# Mutating a minibinder against a DUF4287 domain-containing protein

Target, a DUF4287 domain-containing protein: MATNPRIAPVERATNRSWDEWLRFMDGIGAENLDHRAIALKVYEELDGTMEQAGWWTQSVTVAYEQHVGRRIPGQRSDGTFQLSVSRSTPLGMQDLMDRWQEFAAADEAVHGIVVDGEPRISGTDRRITWRTKARDGSSVVVTSEPKKNGTASLVVNQVGLATPELNDGARERWVAVVSRLLERA

Starting binder: SKEERIRAIKERFLDLMDEIIDSDVEMSPELLDLANQIEDNIDLGFEDGAQRAYEEMKREFERLRR

All structures and outcomes here were computed predictions, untested by experiment.

## Leucine 14 to glutamine, aspartate 18 to serine

In the binder's first helix, Leu14 made no steady contact, while Asp18 formed salt bridges with target Arg126 and Arg127 but lay near the negative Glu145. Predicted binding went up, and this candidate became the baseline, the design on which new mutations were made until one improved on it. Gln14 made no steady contact either, and Ser18 only grazed target Arg127 and Glu145. Relief of charge repulsion may have outweighed the lost salt bridges, though neither mutation was tested alone.

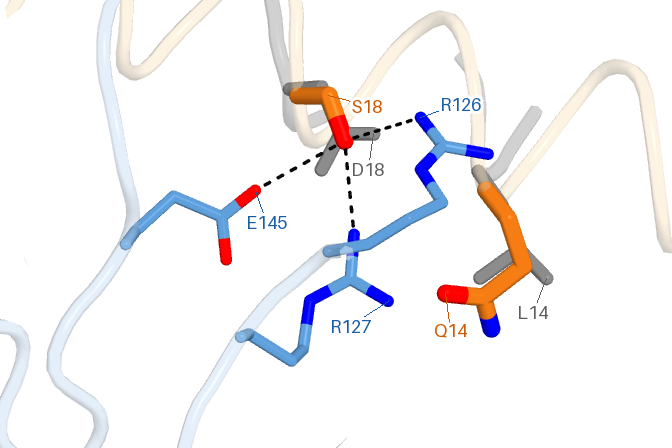
Aspartate 18 to serine and leucine 14 to glutamine, with old side chains gray, new ones orange, and target Arg126, Arg127 and Glu145 blue. Throughout, dashed lines are the polar contacts of just the one model drawn; a bond that most other predictions lack is treated as absent in the text.

## Aspartate 22 to lysine, glutamate 26 to proline, leucine 32 to alanine

Binder Asp22 hydrogen-bonded to the target's Lys148 backbone, Glu26 paired with its Arg171, and Leu32 rested against its Leu83 and Ser84. Given these mutations, the candidate was expected to fall far short of the baseline. Lys22 reached target Glu145, but Pro26 and Ala32 had no steady partners. Losing both a salt bridge and nonpolar packing probably hurt.

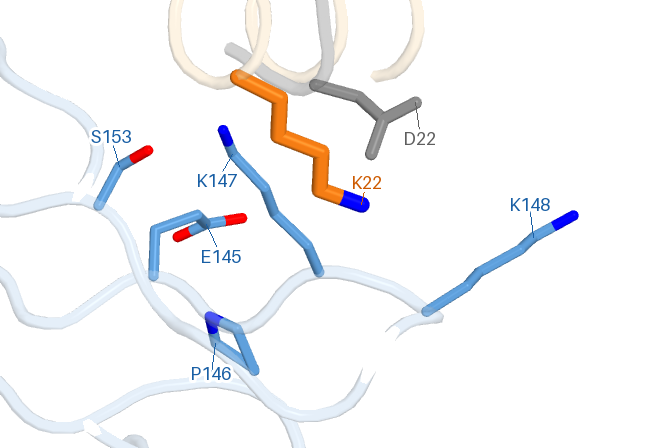
Aspartate 22 to lysine, with target Glu145, Lys147 and Lys148.

## Aspartate 24 to threonine, leucine 32 to glutamate, phenylalanine 46 to asparagine

Binder Asp24 bonded to target Ser88 and Lys147, and Leu32 touched target Leu83 and Ser84. Phe46, in a binder loop, nestled against target Tyr43, Gly54, Thr57 and Gln58. Carrying these mutations, the binder was predicted to attach far less firmly. It could not be placed reliably, perhaps because two hydrophobic contact residues had become polar.

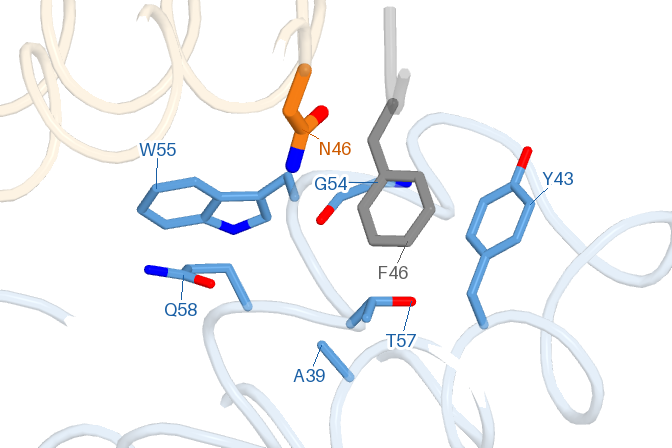
Phenylalanine 46 to asparagine, with target Tyr43, Gly54, Thr57 and Gln58.

## Aspartate 22 to asparagine, leucine 32 to alanine, aspartate 48 to glutamate

Binder Asp22 held the target's Lys148 backbone, and Leu32 its Leu83 and Ser84. Asp48, in the third helix, hydrogen-bonded to the backbone of target Gly54 and Trp55. The combination was modelled as strongly affinity-lowering. Asn22 bonded to target Ser153, but Ala32 only brushed target Gly74 and Glu48 lost steady contact. Glutamate kept the charge, so its extra length may have spoiled the backbone bonds.

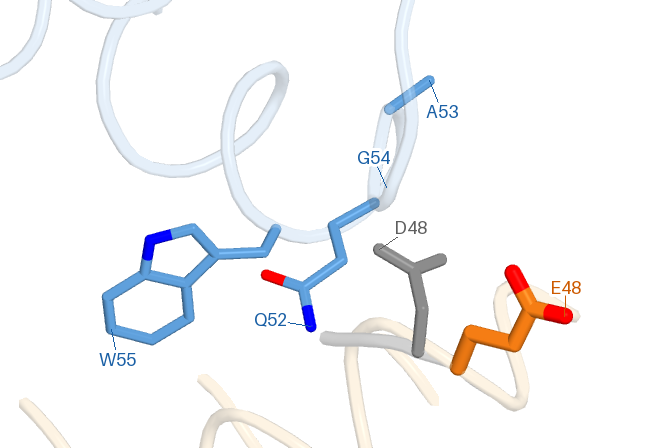
Aspartate 48 to glutamate, with target Gln52, Gly54 and Trp55.

## Aspartate 22 to glutamate, glutamate 39 to alanine, arginine 52 to histidine

Binder Asp22 bonded to the target's Lys148 backbone, Glu39 grazed its Arg76, and Arg52 bonded to its Gln52 while lying against its Trp55. Predicted binding moved downward. Glu22 and His52 preserved their predecessors' contacts, but Ala39 had none, and binder Asn36 lost its hydrogen bond to target Arg76. Removing an acid beside that arginine may have contributed.

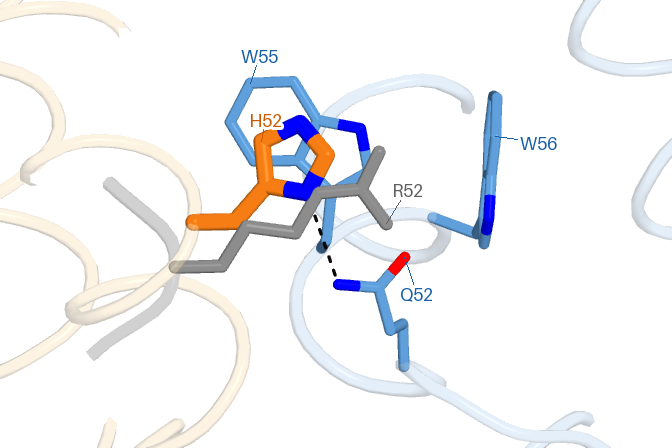
Arginine 52 to histidine, with target Gln52 and Trp55.

## Phenylalanine 46 to glutamine, aspartate 48 to threonine

Binder Phe46 and Asp48 both met the target helix around Gly54, one through packing and the other also through backbone hydrogen bonds. With both replaced, the candidate was expected to bind far more weakly than the baseline. No dependable arrangement emerged. Glutamine lacked the flat ring and threonine the carboxylate, so neighbouring attachments probably failed together.

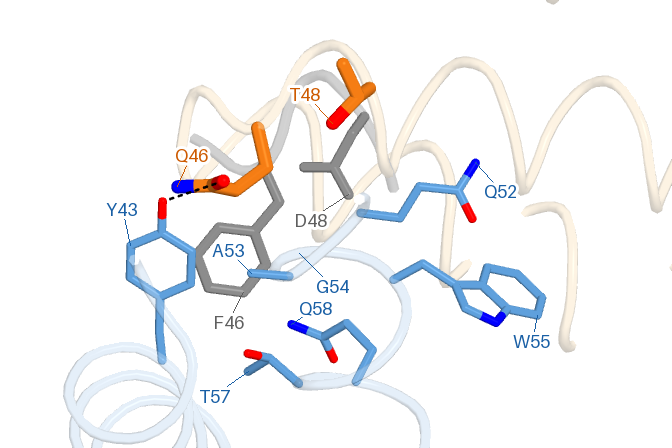
Phenylalanine 46 to glutamine and aspartate 48 to threonine, with target Tyr43, Gly54 and Trp55.

## Leucine 32 to tyrosine, aspartate 48 to serine

Binder Leu32 lay on target Leu83 and Ser84, while Asp48 held the target's Gly54 and Trp55 backbone. The mutated binder was predicted to hold on much less firmly. Tyr32 found target Gln82 and the Ser84 backbone, but Ser48 merely skimmed target Gln52. Short, neutral serine was probably a poor substitute for aspartate.

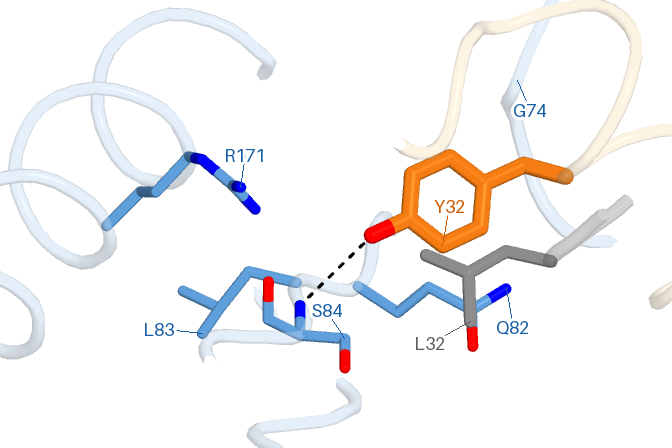
Leucine 32 to tyrosine, with target Gln82, Leu83 and Ser84.

## Glutamine 14 to tyrosine, glutamine 37 to phenylalanine, alanine 53 to glycine

Binder Gln14 had no steady partner, and Gln37 and Ala53 lightly touched target Trp55. This candidate was computed to have much lower affinity. Phe37 spread across target Trp55, Gln58, Ser59 and Val62, while Tyr14 and Gly53 gained nothing, and binder Asn36 lost its bond to target Arg76. These contacts did not explain so large a drop, though flexible glycine may have destabilized the third helix.

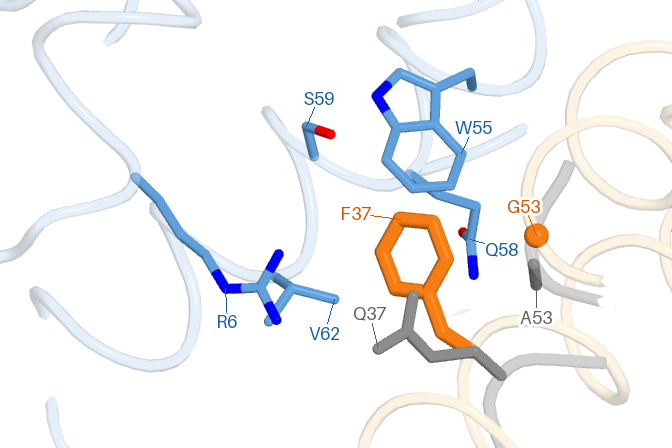
Glutamine 37 to phenylalanine and alanine 53 to glycine, with target Trp55, Gln58 and Val62.

## Aspartate 40 to isoleucine, arginine 52 to tyrosine

Binder Asp40 hydrogen-bonded to target Ser77, and Arg52 engaged target Gln52 and Trp55. Predicted binding fell sharply. Ile40 leaned on target His35 and Tyr52 on target Gln52 and Trp55, but neither made a hydrogen bond. Extra packing apparently could not replace those polar interactions.

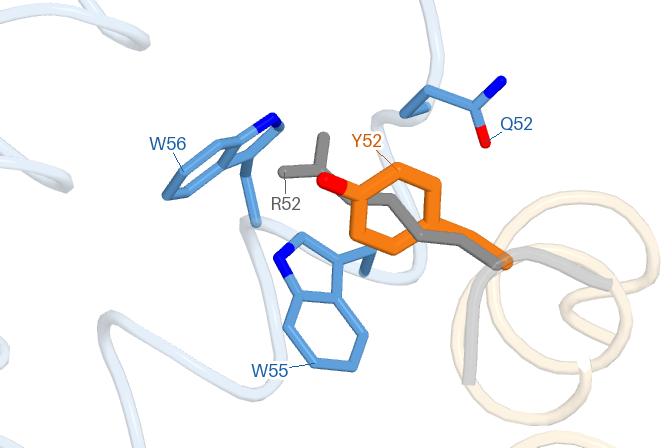
Arginine 52 to tyrosine, with target Gln52 and Trp55.

## Aspartate 24 to histidine, aspartate 48 to asparagine

Binder Asp24 bonded to target Ser88 and Lys147, and Asp48 to the target's Gly54 and Trp55 backbone. Given these mutations, binding was expected to trail the baseline by a wide margin. Neither new residue kept steady contact. Asparagine is close to aspartate in size, suggesting that charge mattered at position 48: backbone NH groups at the start of a helix, as here, often welcome a carboxylate.

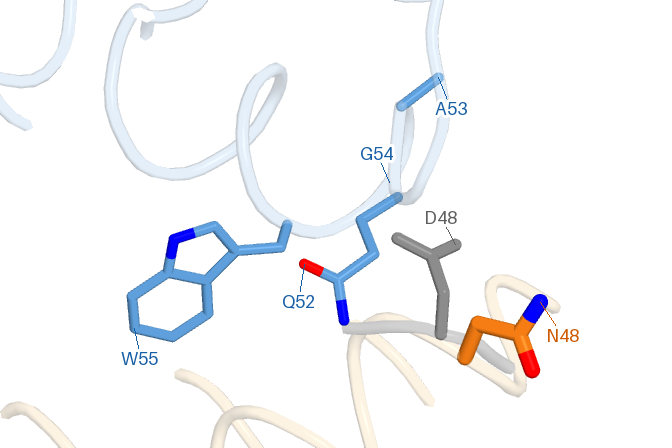
Aspartate 48 to asparagine, with target Ala53, Gly54 and Trp55.

## Glutamate 26 to tyrosine, phenylalanine 46 to glutamine

In the binder's loops, Glu26 paired with target Arg171, and Phe46 sat against target Tyr43, Gly54, Thr57 and Gln58. With these changes, the binder was predicted to attach far more loosely. Its position became uncertain, as with the earlier glutamine at 46, again suggesting that the ring was missed.

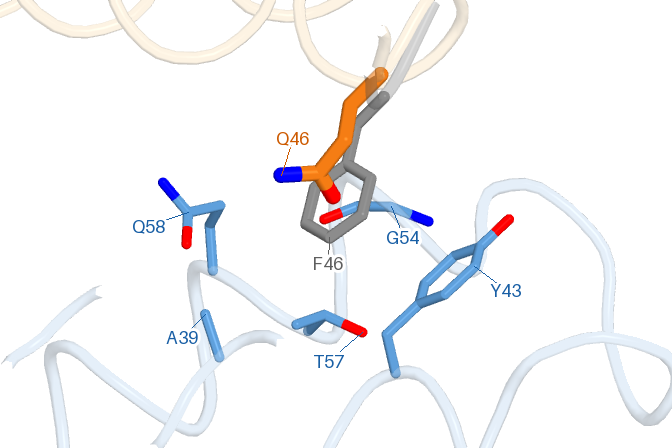
Phenylalanine 46 to glutamine, overlaid on the baseline's pose, with target Tyr43, Thr57 and Gln58.

## Phenylalanine 46 to valine, glycine 49 to phenylalanine

Binder Phe46 occupied the patch beside target Tyr43, while Gly49 just reached target Gly54 and Trp55. The pair was modelled as greatly reducing affinity, and no trustworthy complex emerged. Valine, though hydrophobic, may have been too small, and a ring at 49 may have crowded the target helix.

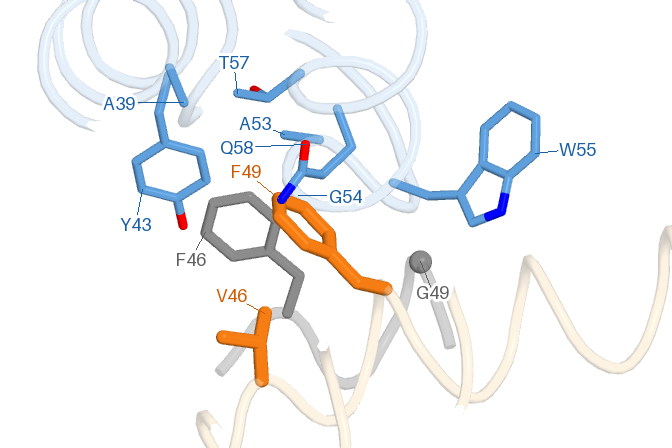
Phenylalanine 46 to valine and glycine 49 to phenylalanine, with target Tyr43, Gly54 and Trp55.

## Glutamine 37 to glutamate, aspartate 40 to asparagine

On the binder's second helix, Gln37 brushed target Trp55 and Asp40 bonded to target Ser77. Predicted binding went steeply downward. Yet Glu37 formed a salt bridge with target Arg6, and Asn40 bonded to target His35 and Ser77. Binder Asp24 lost its salt bridge to target Lys147, but the contacts offered no clear explanation.

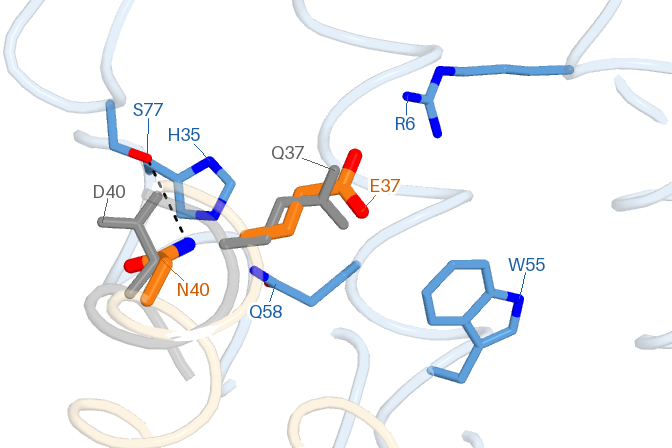
Glutamine 37 to glutamate and aspartate 40 to asparagine, with target Arg6, His35 and Ser77.

## Methionine 27 to tyrosine, leucine 32 to glutamine, leucine 44 to isoleucine

Binder Met27 and Leu32 both touched target Ser84, while Leu44 fitted against target Arg36, Ala39, Leu40 and Gln58. This candidate was expected to bind less well than the baseline. Tyr27 lost steady contact, and Gln32 and Ile44 touched the target only faintly. Looser packing was the likely cost, with isoleucine's different branching perhaps fitting poorly.

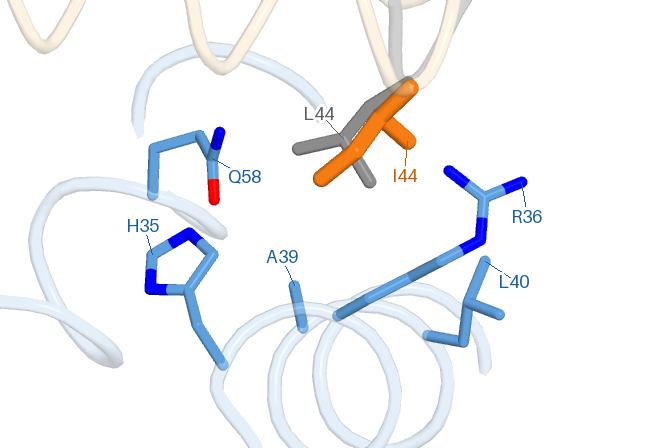
Leucine 44 to isoleucine, with target Arg36, Ala39 and Leu40.

## Phenylalanine 46 to asparagine, aspartate 48 to tryptophan

Binder Phe46 and Asp48 gripped the target helix around Gly54. Carrying both mutations, the binder was predicted to attach much more weakly, and it had no reliable placement. Asparagine probably left the ring's space unfilled, while bulky tryptophan could hardly mimic aspartate's hydrogen bonds.

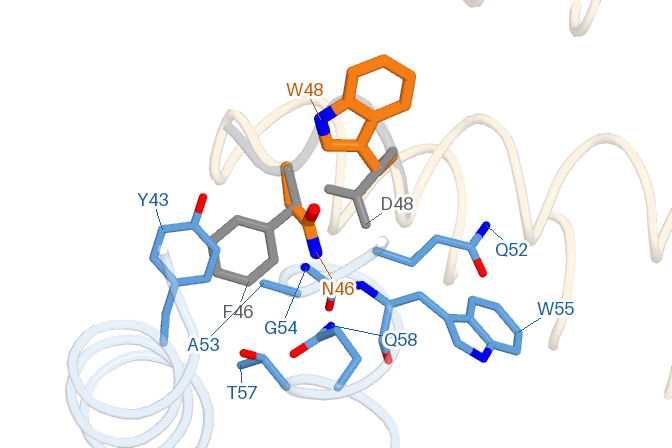
Phenylalanine 46 to asparagine and aspartate 48 to tryptophan, overlaid on the baseline's pose, with target Tyr43, Gly54 and Trp55.

## Serine 18 to aspartate, serine 23 to glutamate, phenylalanine 46 to aspartate

Binder Ser18 grazed target Arg127 and Glu145, Ser23 had no steady partner, and Phe46 lay beside target Tyr43. The set was computed to lower affinity severely, leaving the bound arrangement unresolved. Placing a charge where the ring had packed was probably costly, and Asp18 may have restored the earlier repulsion.

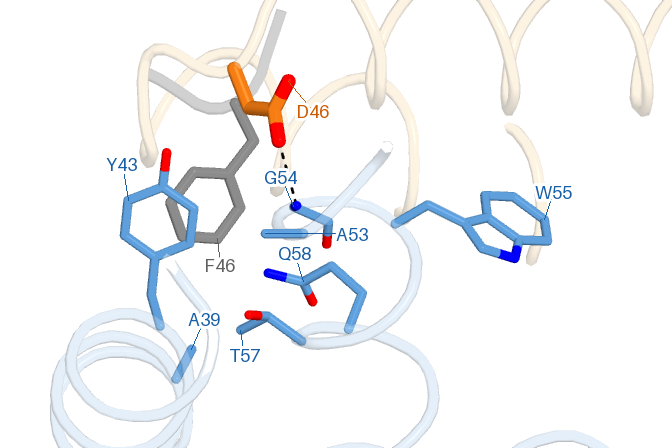
Phenylalanine 46 to aspartate, with target Tyr43, Thr57 and Gln58.

## Isoleucine 21 to alanine, glutamine 37 to phenylalanine, asparagine 41 to serine

Binder Ile21 rested on target Glu145 and Val155, Gln37 grazed target Trp55, and Asn41 skimmed target Gly54 and Gln58. Predicted binding rose, and this candidate became the baseline.

Ala21 kept contact with target Val155, and its backbone bonded to target Ser86. Phe37 covered target Arg6, Trp55, Gln58 and Val62, and both its backbone and binder Ser41 hydrogen-bonded to that glutamine. The ring plausibly buried more surface while the smaller residues allowed a closer fit. Phe37 had also appeared in a much poorer candidate, so any benefit seemed to depend on the accompanying mutations.

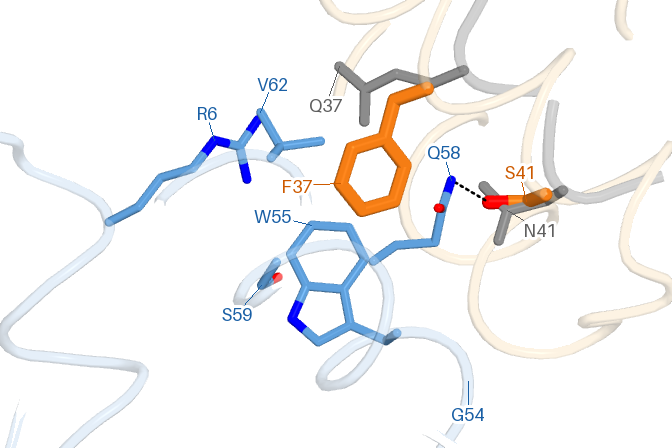
Glutamine 37 to phenylalanine and asparagine 41 to serine, with target Arg6, Trp55, Gln58 and Val62.

## The resulting design and what the target favored

The best design carried Gln14, Ser18, Ala21, Phe37 and Ser41, and was predicted to bind far better than the start.

Final binder: SKEERIRAIKERFQDLMSEIADSDVEMSPELLDLANFIEDSIDLGFEDGAQRAYEEMKREFERLRR

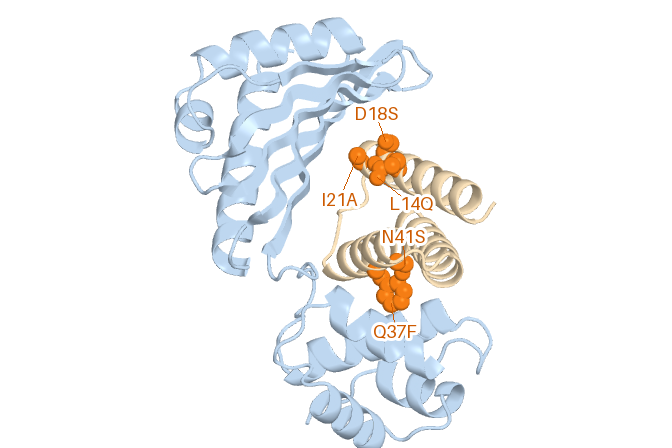
The final complex, with the target pale blue, the binder pale orange and the changed side chains as orange spheres.

The predictions most consistently favored keeping binder Phe46, an aromatic ring beside target Tyr43, and binder Asp48, a short acid at the start of the target helix containing Gly54. Every candidate that replaced either fared far worse, although each carried other mutations too.

Along the binder's second helix, they favored leucines at 32 and 44 for packing, and aspartate at 40, which finally engaged target Arg71 and Ser77. In the third helix, Arg52 supplied both a hydrogen bond to target Gln52 and packing against target Trp55. Gains came with small residues at binder positions 18 and 21, facing the target's strands, and with a ring at 37 alongside serine at 41. The contacts of binder Asp24 and Met27 appeared dispensable, since the best design lost them.

The predictions argued against polar or smaller replacements at 46, changes of length or charge at 48, and trading hydrogen bonds at 40 and 52 for bulk. More tentatively, they disfavored a large side chain at 49 or a glycine at 53.